# Designing a minibinder for a cyanobacterial heme-binding protein

The target was a heme-binding protein from Cyanophyceae, possibly a single domain of it.

Target sequence: MSQTEEPKYSVLQSYDDIEIRQYEPKIVAETVIQTERDRANKAAFSILAAYIFGENTSVKKIAMTAPVTQSQPSEKIAMTAPVIQQEAGENIATSAWAVQFVMPSEYTLATLPKPKDSRITIKEVPSNKVAAIRFSGLAGDEQLQENEAKLSAFLARQGIETKGKAIYAFYDSPFILPAFRHNEVMLELK

Starting binder sequence: QKSLLEEYMEMQREMQKLKRKLYKKYDEREEKGDQDNDPEIKKLRKEFLKKFDDLWDLEDELEKQ

Predicted structure:
Amino acid sequence: MSQTEEPKYSVLQSYDDIEIRQYEPKIVAETVIQTERDRANKAAFSILAAYIFGENTSVKKIAMTAPVTQSQPSEKIAMTAPVIQQEAGENIATSAWAVQFVMPSEYTLATLPKPKDSRITIKEVPSNKVAAIRFSGLAGDEQLQENEAKLSAFLARQGIETKGKAIYAFYDSPFILPAFRHNEVMLELK
Amino acid sequence: QKSLLEEYMEMQREMQKLKRKLYKKYDEREEKGDQDNDPEIKKLRKEFLKKFDDLWDLEDELEKQ
């Protein structure tokens, strides 16, 4: 059983491997990398992981008894799932990819430590409706495209309109064997 | 010789151990009020991130099979 927190949602409808979800608001740490998708995911994970493992400055007040020479504190932030990826540019050859870690729900914008790395933006994501298709195993471009097409076709048949670019969610990499990983393609609903 | 999958699993376990070690060090620091720039924490963080990069490379190789 996983101890990893995930974004909260309620399931509005369910069809085999597809769900229509109402997500609660969340806070994300985001970095945008201008390279191809797979390289962007790897680079962004390193940047964001450093933030949650202490490359940050806590906003908590230091006790009056703290040593005068104490540097500003850092803090660990619990890792959550999934890692979220979405295309930020307009083309594949020179594309940019936004990669996000979801911050644990116990944090607010006011309580989250400040990133030391200027490539990280902390932002709120408002409540939204999302269609998600779940698949297991490898999540290369081909698998993502196949599942996006399947999800889009299903939504078109239901008369459901979407907005924005596909959102990719990777729940388990690199913590379990590839064959057992939980992955999703999501489309935000209008 | 170890299979690619066995090498991946071993490296994954090492990465998880580093993560747990790092979190334990942070818990100990907060309890004691130690300086935030502890060299051991920085070292463990660097080791964890390096192990992650290596694991990602092995994952790419597994995907080719």

All structures and binding outcomes described here came from computational prediction rather than measurement.

## N37I, R45D and F48L

The binder mutations N37I, R45D and F48L were together expected to hurt relative to the starting design, the initial reference. No reliable pose emerged. Binder N37 had lacked steady target contacts, whereas R45 and F48 had both packed against target F53. Binder R45 had also formed a salt bridge with target E55, so the charge reversal was a plausible cause.

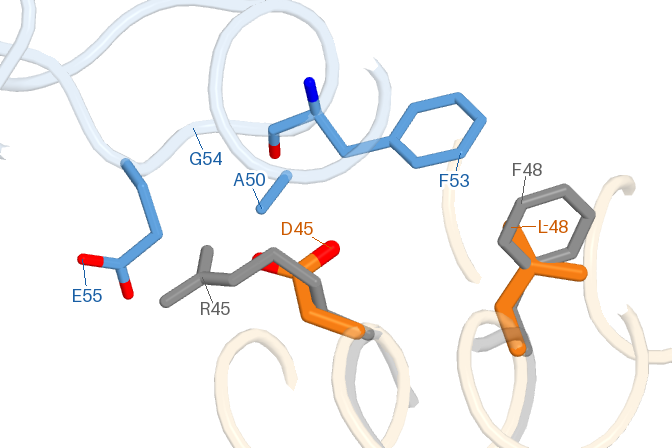
R45D and F48L are shown near target F53, G54 and E55, with old side chains gray, new ones orange and target residues blue. Throughout, dashed lines are the polar contacts of just the one model drawn; the text counts only contacts that most of the models share.

## L55I

L55I, in the binder's second helix, was expected to help, and this candidate became the reference. Both side chains packed against target P174. Elsewhere, binder L5 reached target L177 and binder F52 reached target A49 and F175, although some backbone hydrogen bonds disappeared. Isoleucine's branching may have adjusted how the neighboring hydrophobic residues fitted.

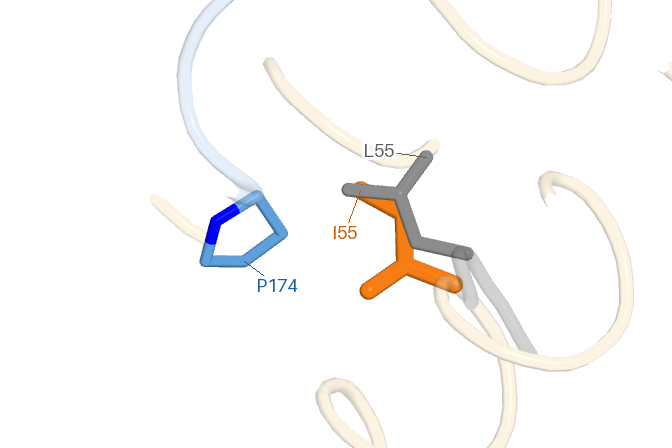
L55I is shown beside target P174.

## I55L and E59D

Pairing I55L with E59D was predicted to hurt, so the reference stood. Binder position 55 still touched target P174. The shorter D59 kept the salt bridge to target R181 but packed against target P174 instead of P178. Because the first mutation undid the previous gain, the aspartate's own effect was unclear.

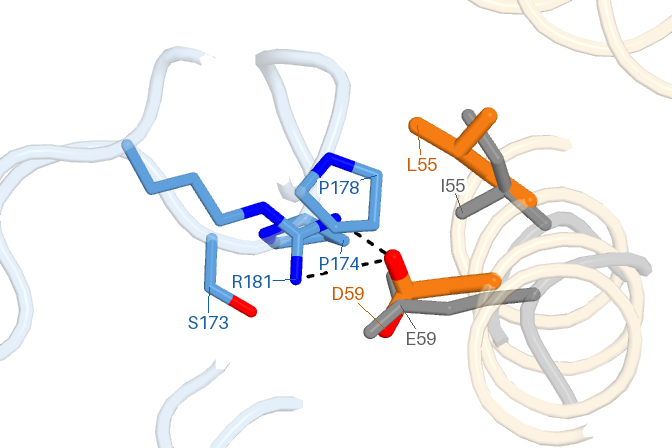
E59D and I55L are shown with target S173, P174, P178 and R181.

## K19P and F52Y

A candidate with K19P and F52Y was expected to hurt badly. Its placement on the target was uncertain. Binder K19 had touched target F53, while binder F52 had nestled among target F45, A49, P174 and F175. Proline could have disrupted the first helix, and tyrosine's hydroxyl could have been costly to bury in such nonpolar surroundings.

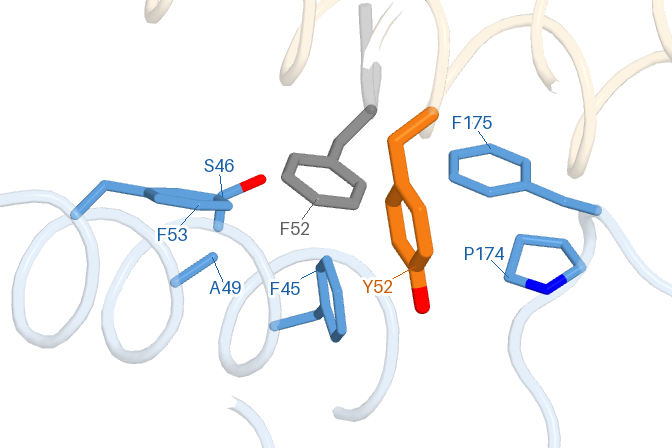
F52Y is shown among target F45, A49, P174 and F175.

## L5F, R29L and E59D

The prediction for L5F, R29L and E59D was that they would hurt severely. Binder L5 had packed against target L177, binder R29 had hydrogen-bonded to the backbone of target S74, and binder E59 had paired with target R181. Leucine's side chain could not supply that hydrogen bond, but without a dependable pose the cause remained open.

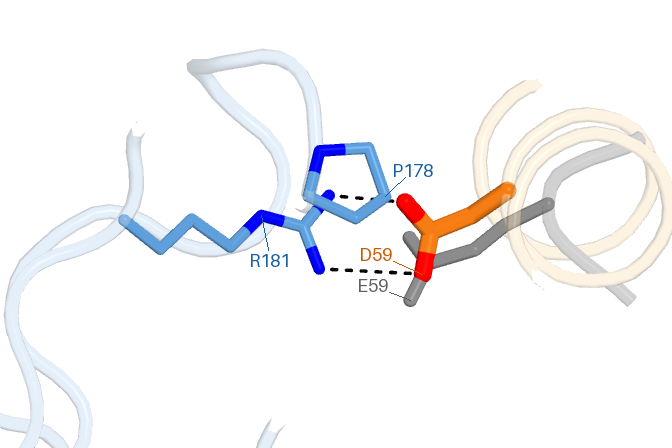
E59D is shown near target P178 and R181.

## Q16M

Q16M was expected to make little difference and was not kept. In the binder's first helix, glutamine had only grazed target F175, whereas methionine packed against it. Although a nonpolar side chain suited the aromatic ring, the extra contact brought no evident benefit.

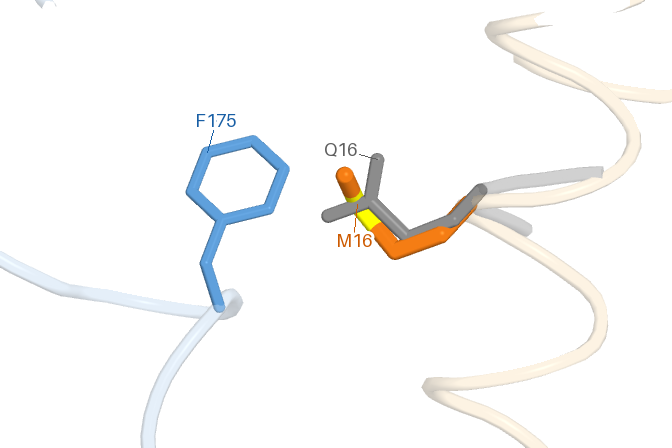
Q16M is shown beside target F175.

## D34N, D36E and F52Y

Combined, D34N, D36E and F52Y were predicted to hurt greatly. The candidate found no convincing pose. In the binder's loop, D34 had brushed target Q70, and D36 had contacted target P73 and S74. This second large setback involving F52Y strengthened the suspicion that its hydroxyl was unwelcome, though the mutation was never tested alone.

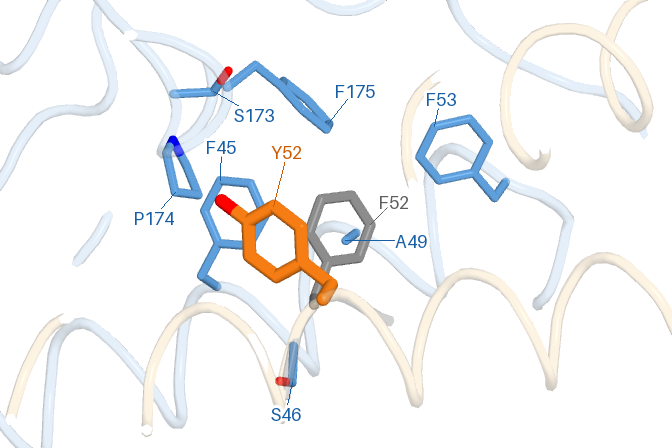
F52Y is shown with target F45, A49, F53, P174 and F175.

## Y23A, D27Q and F48Y

Y23A, D27Q and F48Y were expected to hurt substantially as a set, and the complex could not be modelled reliably. Binder Y23 and F48 had packed against target F53, with Y23 also touching target K76, the salt-bridge partner of binder D27. Removing a ring, neutralizing a charge and adding a hydroxyl could each have contributed.

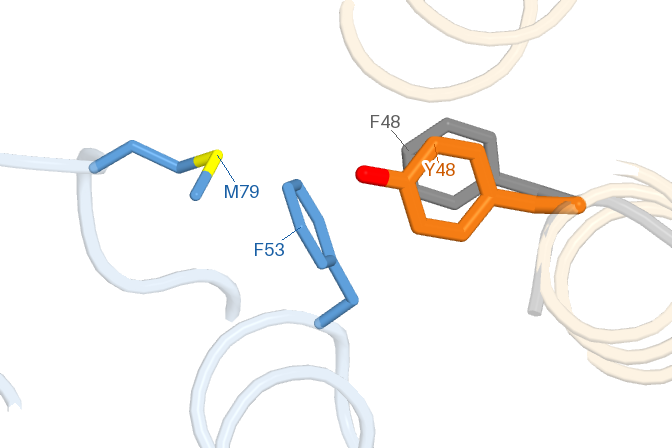
F48Y is shown near target F53 and M79, with the candidate overlaid on the reference pose.

## Y8F and E30I

With Y8F and E30I, the expected effect was to hurt. Binder F8 still packed against target L177 but lacked the hydroxyl that had hydrogen-bonded to target R181. Binder I30 lost the glutamate's salt bridge to target K60 and made no lasting contact. Either polar loss might have outweighed the new contacts elsewhere around target F53.

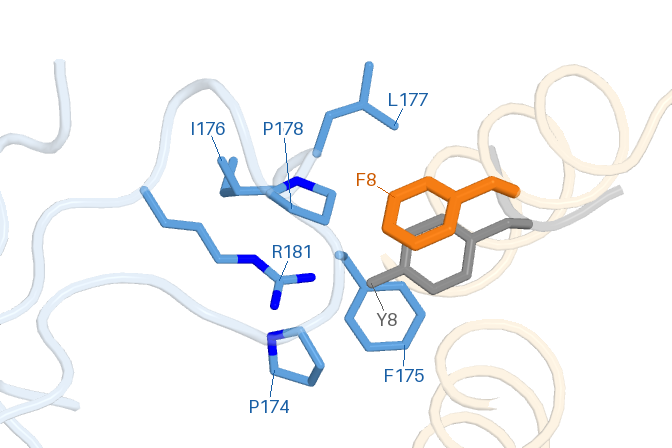
Y8F is shown near target L177 and R181.

## Y26K and R45K

The lysine mutations Y26K and R45K were predicted to hurt markedly. No trustworthy pose was obtained. Binder Y26 had packed along target E75 and K76 and hydrogen-bonded to the backbone of target F53, while binder R45 had contacted target F53, G54 and E55. Lysine preserved the charge at position 45, but at 26 it removed a flat ring and may have repelled target K76.

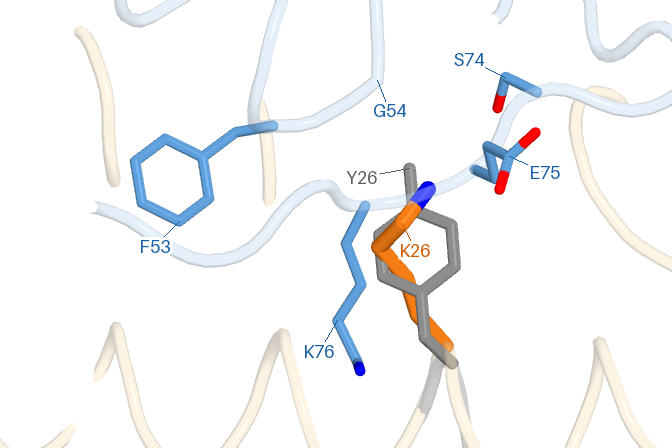
Y26K is shown near target F53, E75 and K76, with the candidate overlaid on the reference pose.

## K19Y and W56Y

Introducing K19Y and W56Y was expected to hurt a great deal. The binder's position became uncertain. Its K19 had rested against target F53, and its W56 had covered target K42, F45, S173 and P174. A bulky ring at 19 or a poorly placed hydroxyl at 56 could have been responsible.

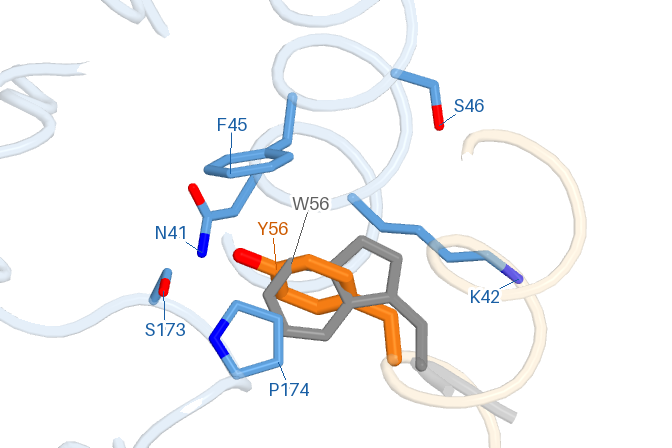
W56Y is shown with target K42, F45, S173 and P174.

## D34E, F48W and D60A

D34E, F48W and D60A were jointly predicted to hurt. Binder W48 extended beyond target F53 to F45, A49 and F175, but binder F52 lost target A49 and F175, suggesting that the larger ring displaced its neighbor. Binder A60 escaped the like charge of target D38 yet gave up a salt bridge to target K42. Binder E34 made no steady contact.

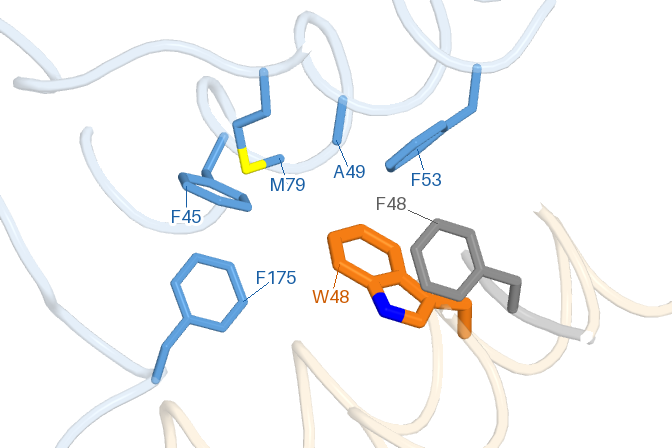
F48W is shown among target F45, A49, F53 and F175.

## L5E, F48L and I55L

Together, L5E, F48L and I55L were expected to help, and all three entered the new reference. Binder E5 still packed against target L177 and binder L48 against target F53, while binder L55 only skimmed target P174. Binder K19 gained contact with target M79, and binder Y23 with target I77. These shifts did not clearly explain the gain. F48L and I55L had each appeared in a poorer candidate, showing how companion mutations could obscure an individual effect.

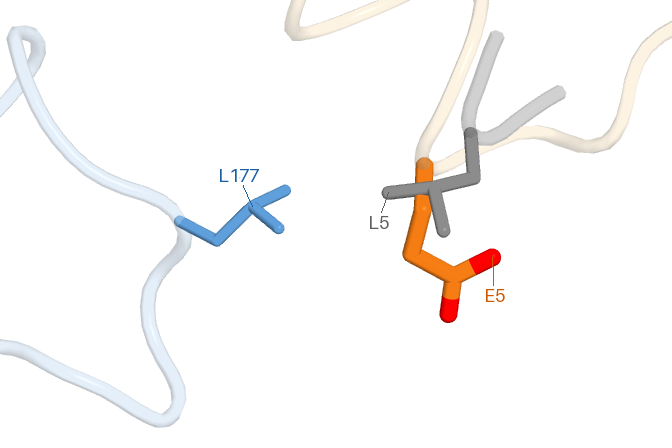
L5E is shown beside target L177.

## Y26F and W56F

The pair Y26F and W56F was also predicted to help and was carried forward as the reference. Binder F26 gave up the tyrosine's hydrogen bonds but added target G54 and S74 to its packing against F53, E75 and K76. Binder F56 retained target K42, F45 and P174, losing S173. Binder Y8 gained a hydrogen bond to the backbone of target I176. Plain aromatic rings apparently sufficed at both sites, although neither mutation could be credited alone.

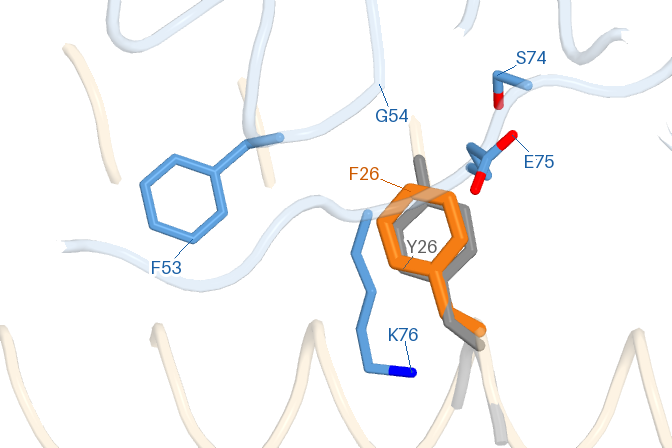
Y26F is shown with target F53, G54, S74, E75 and K76.

## G33P

G33P was expected neither to help nor to hurt appreciably, leaving the reference unchanged. The binder's loop glycine had made no steady target contact, and proline just brushed target Q70. Binder Q35 lost its hydrogen bond to the backbone of target S71. The loop seemed to tolerate the more rigid residue.

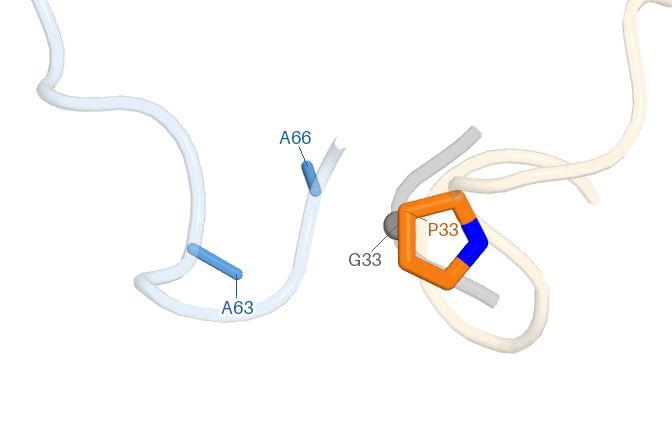
G33P is shown with target A63 and A66.

## D53S

The predicted effect of D53S was essentially neutral, and it was not adopted. The aspartate, on the binder's second helix, had only lightly touched target S46, and serine made no persistent contact. This position apparently contributed little.

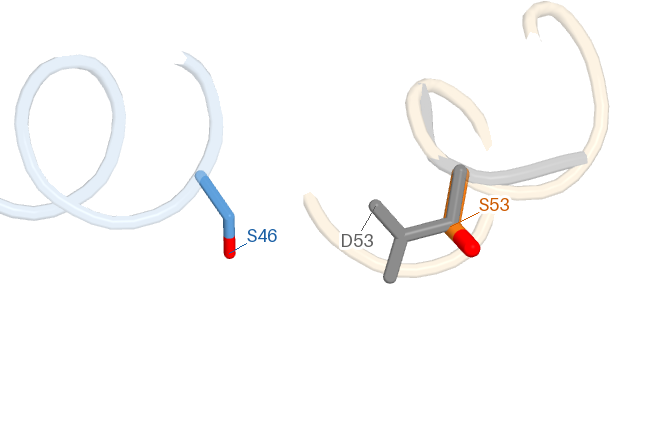
D53S is shown near target S46.

## L55M and F56L

L55M with F56L was expected to hurt considerably. Binder M55 packed against target P174, but binder L56 lost that contact while keeping target K42 and F45. Binder Y8 also lost its contacts with target I176. Leucine may have been too small to span the surface covered by the ring, though methionine could have shared the blame.

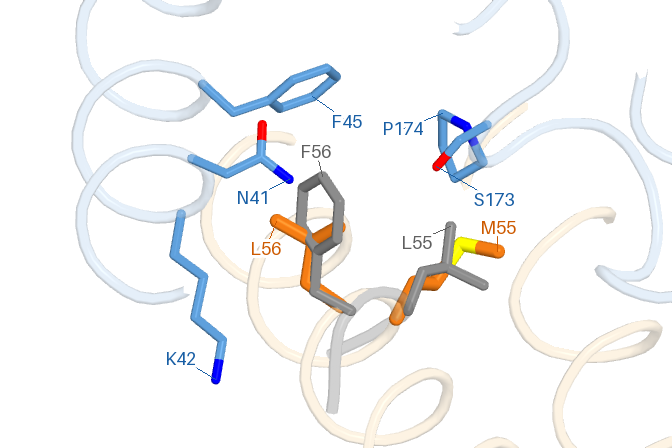
F56L and L55M are shown with target K42, F45 and P174.

## M15F and Y23D

Combining M15F and Y23D was predicted to hurt, so the reference was retained. Binder F15 packed against target F175, as methionine had. Binder D23 formed a salt bridge with target K76 but no longer reached target F53. The new charge pair may have been poor compensation for the lost aromatic packing.

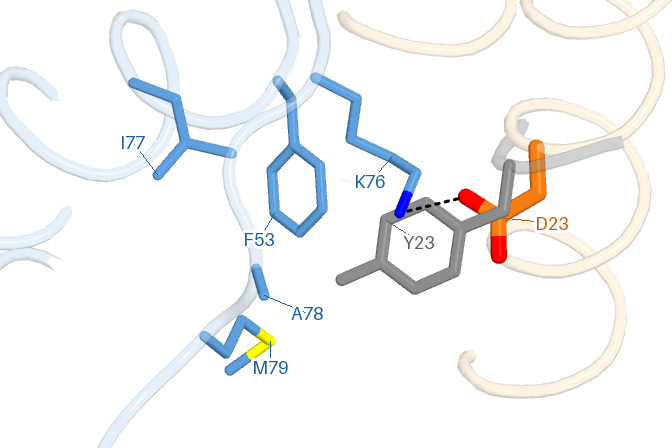
Y23D is shown near target F53 and K76.

## The resulting design

The best design was the candidate that introduced Y26F and W56F. It also carried L5E and F48L, with position 55 back at its original leucine. It had a confidently modelled interface and was predicted to be far better than the start.

Final binder sequence: QKSLEEEYMEMQREMQKLKRKLYKKFDEREEKGDQDNDPEIKKLRKELLKKFDDLFDLEDELEKQ

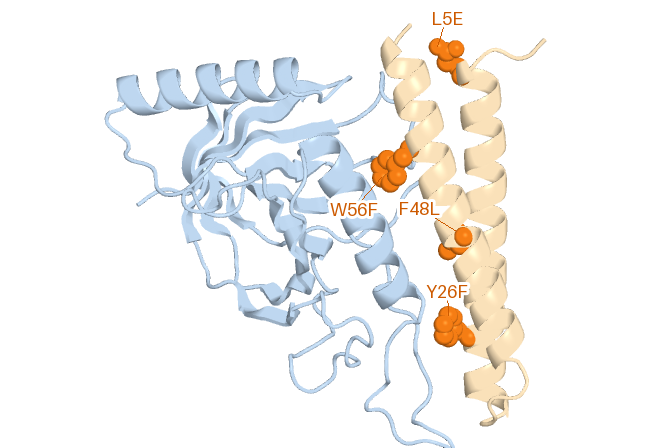
The final complex is shown with the target pale blue, the binder pale orange and the side chains that differ from the start as orange spheres.

## What the predictions favored

The predictions favored nonpolar packing on two target regions. Around target F53, the binder used rings at Y23 and F26, leucines at 22 and 48, and the long side chains of K19 and R45. Across target F45 and P174 through L177, it used phenylalanines at 52 and 56, supported by Y8, M9 and M15.

The favored design added polar contacts around this packing. Binder Y8 and E59 engaged target R181, binder R45 paired with target E55, binder D27 with target K76, and binder D60 with target K42. Binder R29 hydrogen-bonded to target S74.

The predictions argued against removing the rings at binder positions 23, 26 and 56, placing tyrosine at 52 or 56, enlarging 48, or replacing Y8, R45 or E59. These warnings all came from combined mutations and so remained inferences. Single mutations at binder positions 16, 33 and 53 changed little, and an added contact alone was no assurance of stronger predicted binding.